# Mutating a nanobody against an Oribacterium HPr domain-containing protein

The target is an HPr domain-containing protein from Oribacterium sp. oral taxon 078.

Target sequence: MFSEKASGGTKMSTLNVMIPSAAGADDFVKKASGLPFDINLSAGSRVVDAKSILGILYLGVGKILQLTAASEELPYMKNTFSDYLV

Starting nanobody, numbered sequentially: EVQLVESGGGLVQPGGSLRLSCTTSTSLFSIDRVGWYRQAPGKQRELVASISRDGGTTYADSMKGRFTISRDNARNTVFLEMNNLTTEDTAVYYCNALIRVGPTEFWEYWGQGTQVTVSS

Backbone model:
Amino acid sequence: MFSEKASGGTKMSTLNVMIPSAAGADDFVKKASGLPFDINLSAGSRVVDAKSILGILYLGVGKILQLTAASEELPYMKNTFSDYLV
Amino acid sequence: EVQLVESGGGLVQPGGSLRLSCTTSTSLFSIDRVGWYRQAPGKQRELVASISRDGGTTYADSMKGRFTISRDNARNTVFLEMNNLTTEDTAVYYCNALIRVGPTEFWEYWGQGTQVTVSS
């Protein structure tokens, strides 16, 4: 196949993560900022770039967030953010 | 499948304004989130703003106060109003749509992009 081309669609996957503190948020953002692909965090309808410390603090620490990127990156996401997976 | 068409890009002088549009081939009520991204030459693509099905909005910090995302459900169109533009805002702007297809899965669709050039 190939391509699915999906004509236009790419499959995206989410992971549940929890960032326990503001210090954890700093570490999380450093890891996210090193990635070469789009990656977002969300809480309900609020979405921020996972590479933005101010965005993450806006969503809040200490609660379950959804981390989203292309499904093909899922193994890399799991490895990179292993300390935060829930 | 969803098709997205951006329009409204162009050349503008610093301090100027533009309004980008993203028209979707399906109802905005069936789309969980529409986002605007941009990519300048040599840079990674970055999220600019997003708007959810229920109207909740978020913005990247660097766009705070200058950009506004909104939606017109009757016309299946999402807008990005960009004010006080600088040369740093020069990029191709893309809209995208996420549609949930499972508890942890979405399909993501992209438009082809519209060029914004801020230059004197």

Every structure here is a prediction, and each verdict on binding is computed from the modelled interface rather than measured.

## 1. E108→K

The starting nanobody is the first baseline. Its E108, in CDR3, makes a backbone-to-backbone hydrogen bond with target T10 and rests against M12. Reversing the charge with lysine gives a far poorer predicted binder. No reliable pose emerges, so the contacts cannot explain the loss, and glutamate stays.

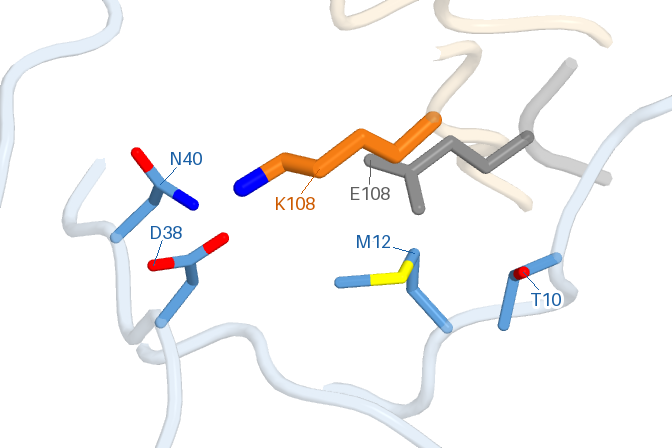
E108→K beside target T10, M12, D38 and N40, with the old side chain gray, the new one orange and target residues blue. The close-ups each come from a single predicted structure, whose polar contacts are dashed; the text goes by what most predictions agree on, which may be fewer bonds.

## 2. Y109→V

Y109 in CDR3 lies against target G8 and G9. With valine, the design comes out behind in the prediction and is dropped. The shorter side chain only grazes G9. Glycines leave their backbone exposed, and a flat ring probably covers that surface better than a small branched group.

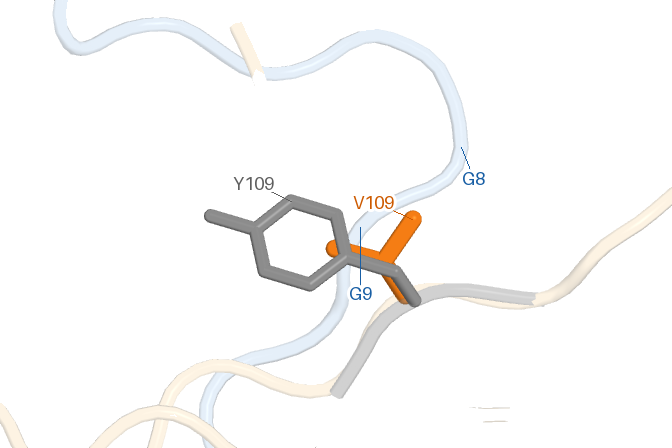
Y109→V next to target G8 and G9.

## 3. T58→N

The nanobody's T58, in CDR2, contacts target R46 and V47 and hydrogen-bonds to the V47 backbone. Asparagine makes it a poorer predicted binder, so threonine remains. The variant's placement is uncertain, but threonine's compact pairing of hydroxyl and methyl may suit a site needing both hydrogen bonding and packing.

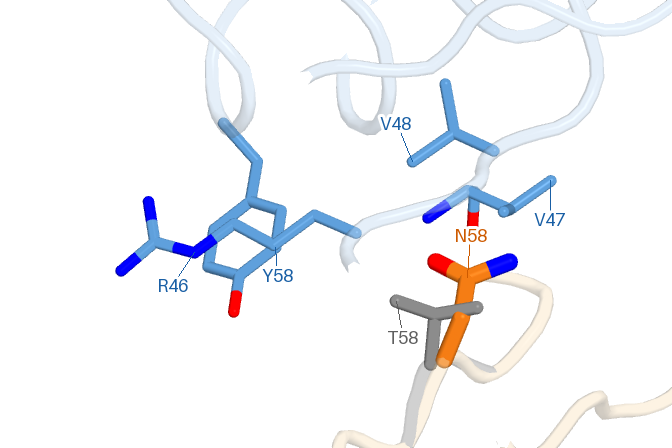
T58→N, overlaid on the baseline pose, with target R46, V47, V48 and Y58.

## 4. E108→M

Methionine now replaces E108, the residue that pairs with the target's T10 backbone and touches M12. This design comes out ahead in the prediction and becomes the baseline.

M108 keeps both contacts and also reaches target D38. A flexible, nonpolar chain plausibly suits M12 and avoids putting a negative charge near D38. The pose shifts too, which complicates that reading. Nanobody Y37 moves its hydrogen bond from target N40 to D49, R33 bonds to N40, L47 meets D49, and T58 loses its hold on V47.

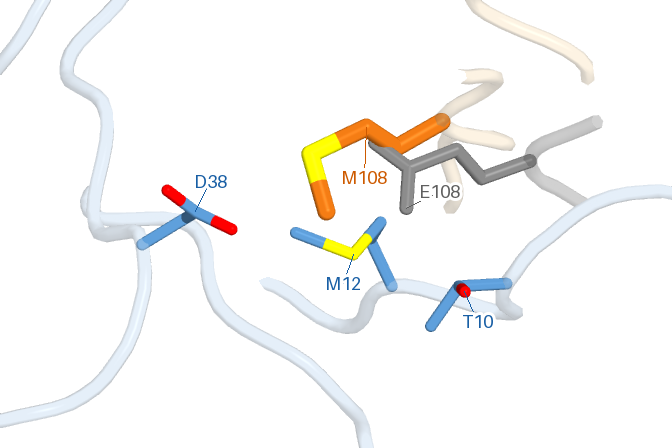
E108→M among target T10, M12 and D38.

## 5. F106→G

F106 in CDR3 shares a backbone hydrogen bond with target M12, and its ring touches M12, T14, V47 and T68. Removing the side chain yields a better predicted binder, and G106 joins M108 in the baseline.

Only the backbone bond survives here, and the pose shifts again. Nanobody Y37 returns from target D49 to N40, Q44 bonds to K51, and L47 packs against V47. In CDR2, S52 loses a hydrogen bond to the target's V47 backbone and D54 loses a salt bridge to R46. Despite its contacts, the ring may have kept the two surfaces from settling together.

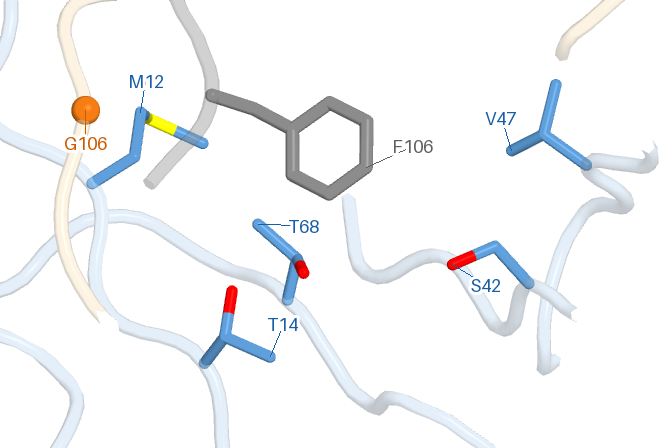
F106→G with target M12, T14, S42, V47 and T68.

## 6. D54→F

The nanobody's D54, in CDR2, now only brushes target S45. Phenylalanine in its place falls far behind in the prediction and is discarded. There is no dependable pose to inspect, though a large hydrophobic ring may be ill suited to this polar edge.

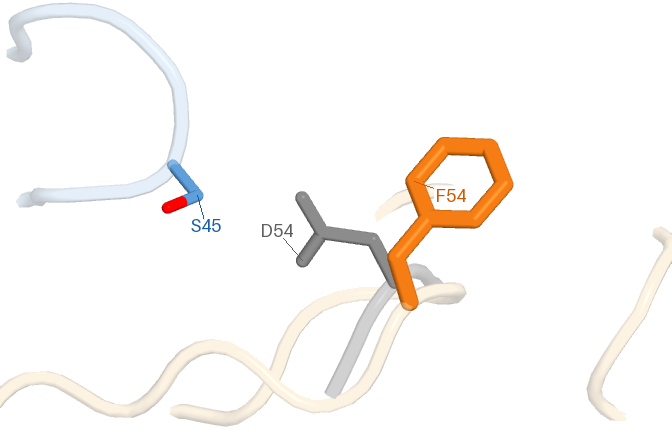
D54→F, superimposed on the baseline pose, near target S45.

## 7. D54→S

The same aspartate, with its light touch on target S45, is changed to serine. This too is a much poorer predicted binder, and D54 stays. Serine makes no consistent contact with the target. Since both a large and a small replacement lose, aspartate may matter for its charge near target R46 or for shaping the CDR2 turn. Its sparse contacts do not settle the question.

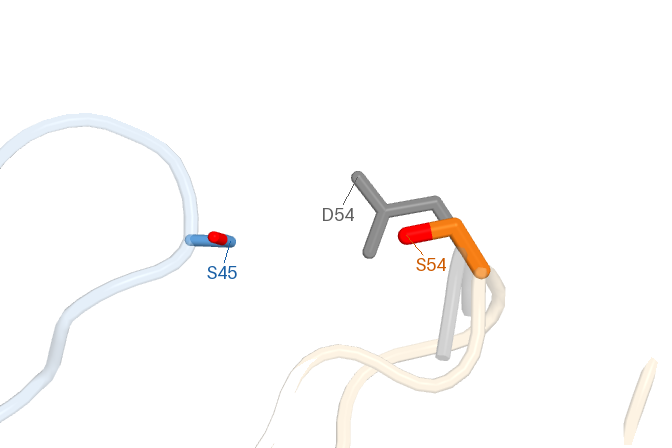
D54→S beside target S45.

## 8. G56→E

G56, also in CDR2, makes only marginal contact with target S45. Glutamate puts the design ahead in the prediction, and the baseline now carries E56, G106 and M108. The new side chain packs against S45 and forms a salt bridge with target R46. The gain may come from reaching surface that glycine left uncovered, with the charge pair as a possible extra.

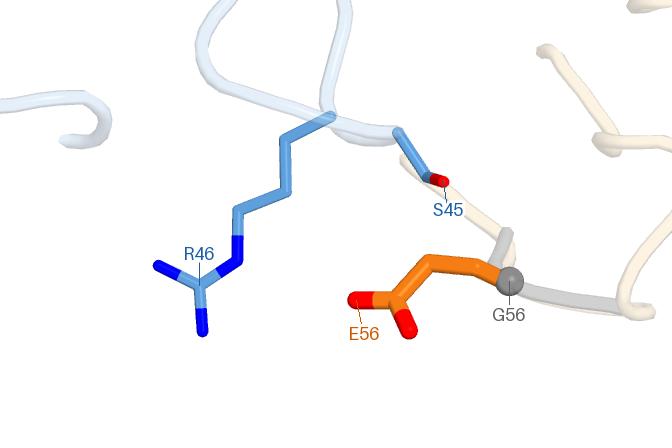
G56→E alongside target S45 and R46.

## 9. E105→S

E105 in CDR3 lies along target K11. Shortening it to serine produces a far poorer predicted binder, which is set aside. S105 loses K11 and scarcely reaches M12, while nanobody L47 loses contact with target D49. Serine probably lacks both the length and the negative charge to complement the lysine.

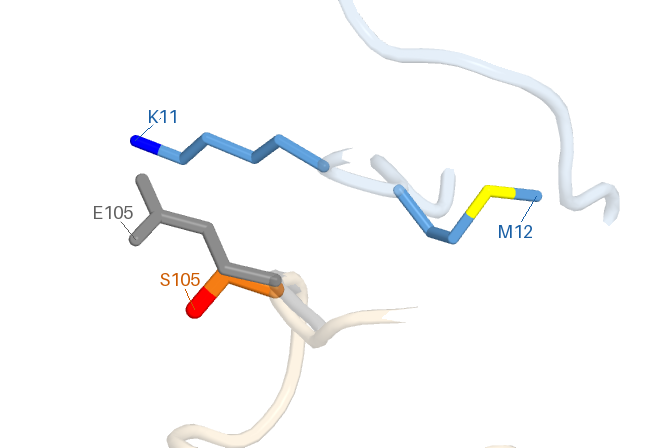
E105→S with target K11 and M12.

## 10. M108→K

M108 bonds to the target's T10 backbone and packs against M12. Lysine, tried here in the newer baseline, comes out behind in the prediction, so methionine is retained. K108 preserves both contacts, but nanobody L98 no longer touches M12. A charged tip may disturb the small hydrophobic cluster around that target methionine.

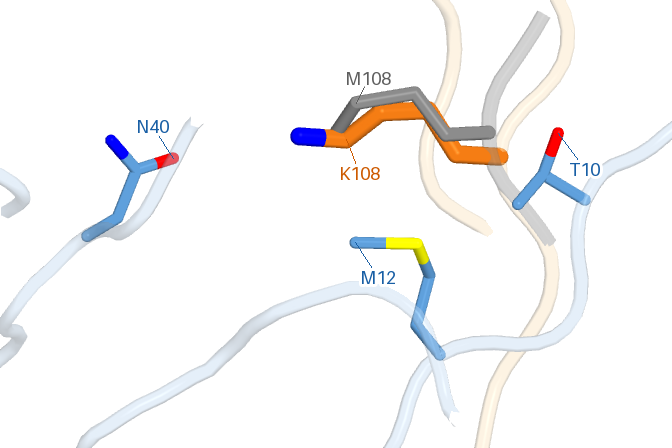
M108→K near target T10, M12 and N40.

## 11. M108→F

Phenylalanine offers a different hydrophobic side chain at M108, against target T10 and M12. The result is a much poorer predicted binder, and the baseline is unchanged. With no trustworthy pose, the reason is tentative: a rigid ring may not fit where a slender methionine can bend into place.

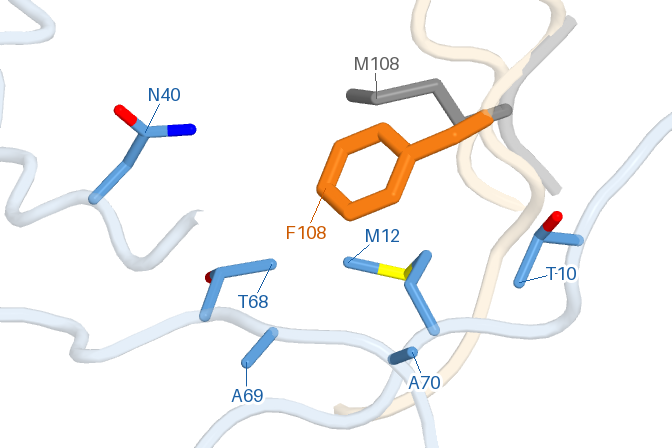
M108→F with target T10, M12, N40, T68, A69 and A70.

## 12. G106→R

G106 meets the target only through its backbone hydrogen bond to M12. With arginine there, the design lands far behind in the prediction, and glycine is kept. The complex cannot be modelled with confidence. Since glycine also outperforms phenylalanine, this position probably has little room for bulk, or needs glycine's backbone freedom.

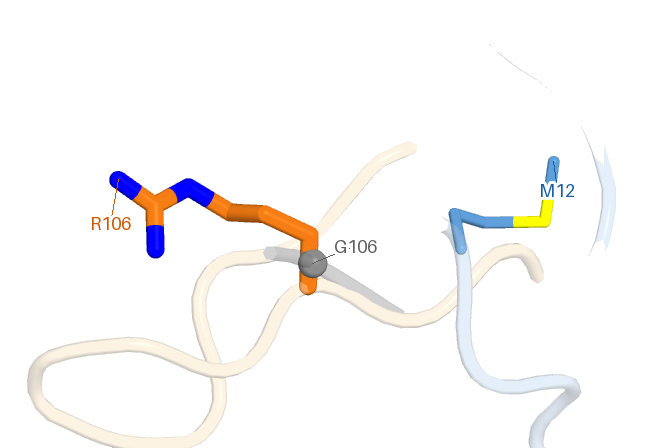
G106→R, placed on the baseline pose, beside target M12.

## 13. R33→T

R33 in CDR1 leans on target V47. Threonine makes a better predicted binder, and T33 enters the baseline alongside E56, G106 and M108.

T33 itself hardly touches V47, and the new contacts appear in CDR2. Nanobody S50 and S52 hydrogen-bond to the backbones of target V47 and S45, respectively, and T58 packs against R46. Removing the long arginine probably lets CDR2 sit closer to this edge of the target.

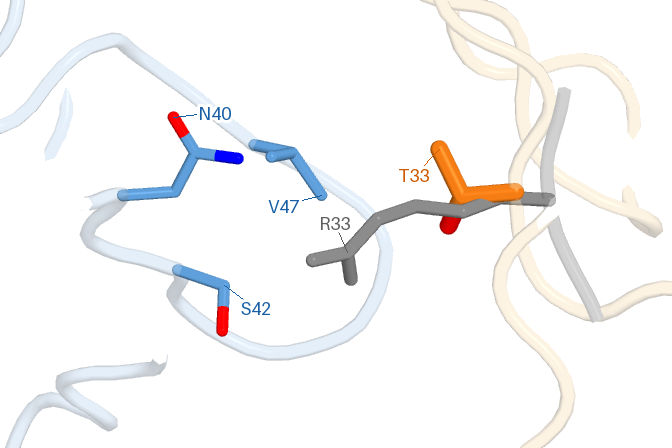
R33→T with target N40, S42 and V47.

## 14. E105→Y

In this baseline, E105 both packs against target K11 and forms a salt bridge with it. The tyrosine variant is a far poorer predicted binder and is not kept. Its ring still touches K11, but the salt bridge is gone, as is the bond from nanobody S52 to the target's S45 backbone. Together with the serine result, this suggests that the negative charge matters and packing alone is not enough.

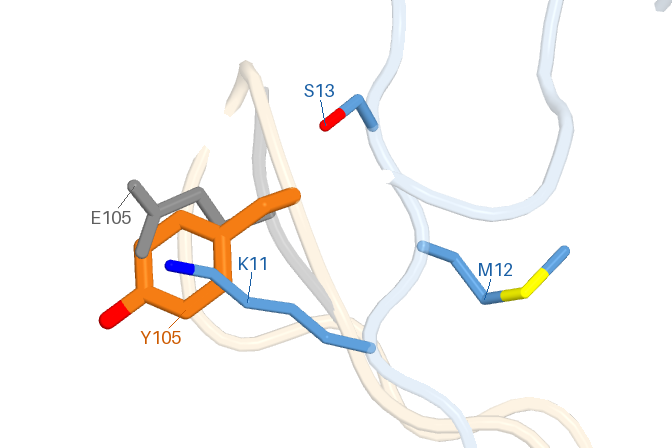
E105→Y beside target K11, M12 and S13.

## 15. E56→I

E56 now rests against target S45 and R46. Isoleucine comes out about level in the prediction, so glutamate stays. I56 touches only S45, and nanobody S50 and S52 lose their hydrogen bonds to the target backbone. The contacts do not explain why these losses are tolerated, but the tie suggests that covering S45 matters more here than carrying a charge.

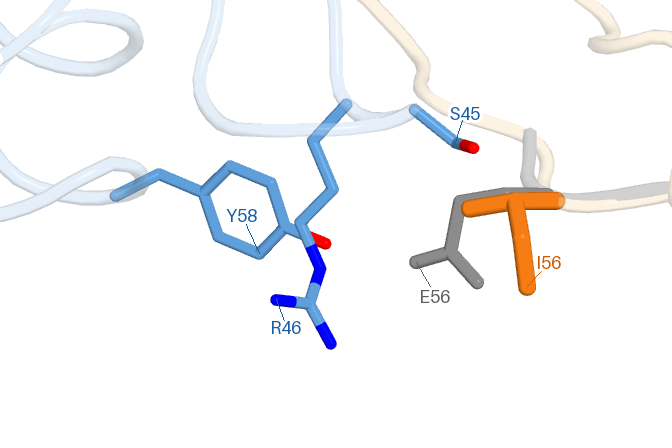
E56→I with target S45, R46 and Y58.

## 16. M108→Q

Glutamine, similar in length but polar, replaces M108 at its contacts with target T10 and M12. The design finishes behind the baseline in the prediction and is dropped. Both local contacts persist, although nanobody S52 loses its bond to the target's S45 backbone. As with glutamate and lysine, a polar end seems to suit the surroundings of M12 less well than methionine does.

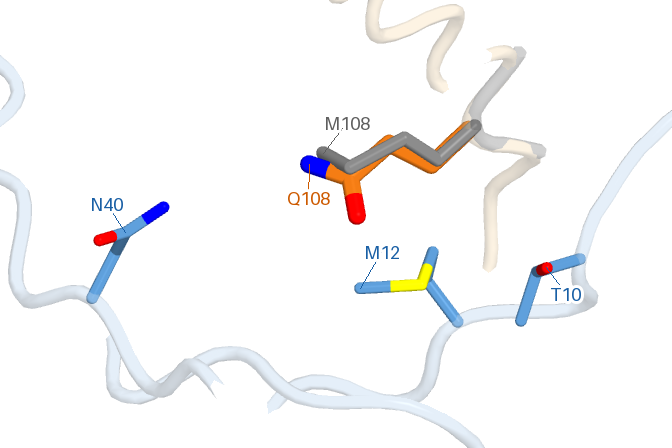
M108→Q near target T10, M12 and N40.

## 17. S50→D

The nanobody's S50, in CDR2, hydrogen-bonds to the backbone of target V47. Aspartate gives a poorer predicted binder, so serine remains. D50 touches V47 without that bond, while nanobody S52 loses target S45 and T58 loses its packing against V47. Unlike serine, a charged aspartate cannot donate a hydrogen bond, and its extra bulk may ease CDR2 away.

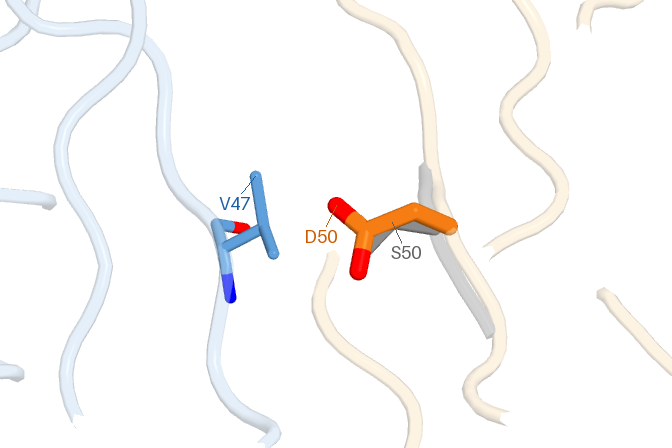
S50→D against target V47.

## The resulting nanobody

The best design overall is design 13, which combines R33→T, G56→E, F106→G and E108→M. It is a far better predicted binder than the starting nanobody, and its interface is modelled with confidence.

Final sequence: EVQLVESGGGLVQPGGSLRLSCTTSTSLFSIDTVGWYRQAPGKQRELVASISRDGETTYADSMKGRFTISRDNARNTVFLEMNNLTTEDTAVYYCNALIRVGPTEGWMYWGQGTQVTVSS

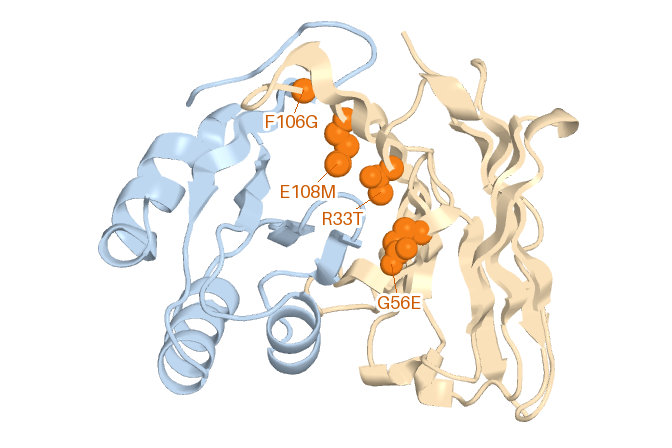
The whole final complex, with the target pale blue, the nanobody pale orange and the side chains that differ from the start as orange spheres.

## What this target wants from a binder

The predictions favor a CDR3 that runs along target G8 to T14, with nanobody positions 104, 106 and 108 pairing backbone to backbone with T14, M12 and T10. They prefer glutamate at 105 for target K11, glycine at 106, a flexible nonpolar methionine at 108 for M12, and tyrosine at 109 over G8 and G9. Nanobody L98, R100 and W107 add contacts along this stretch, though they are untested.

Against target S45 to V47, the predictions favor a close-fitting CDR2, with serine at 50, aspartate at 54, threonine at 58 and the smaller threonine at neighboring CDR1 position 33. Position 56 accepts glutamate or isoleucine. The framework, also unmutated, completes the modelled interface: nanobody Y37 meets target N40, Q44 meets L35 and K51, R45 pairs with D38, L47 covers V47 to D49, and D61 touches L54.

In the nanobody, the predictions argue against bulk at 33 or 106, polar ends or a rigid ring at 108, a small branched residue at 109, aspartate at 50, asparagine at 58, and loss of the acidic side chain at 54 or 105.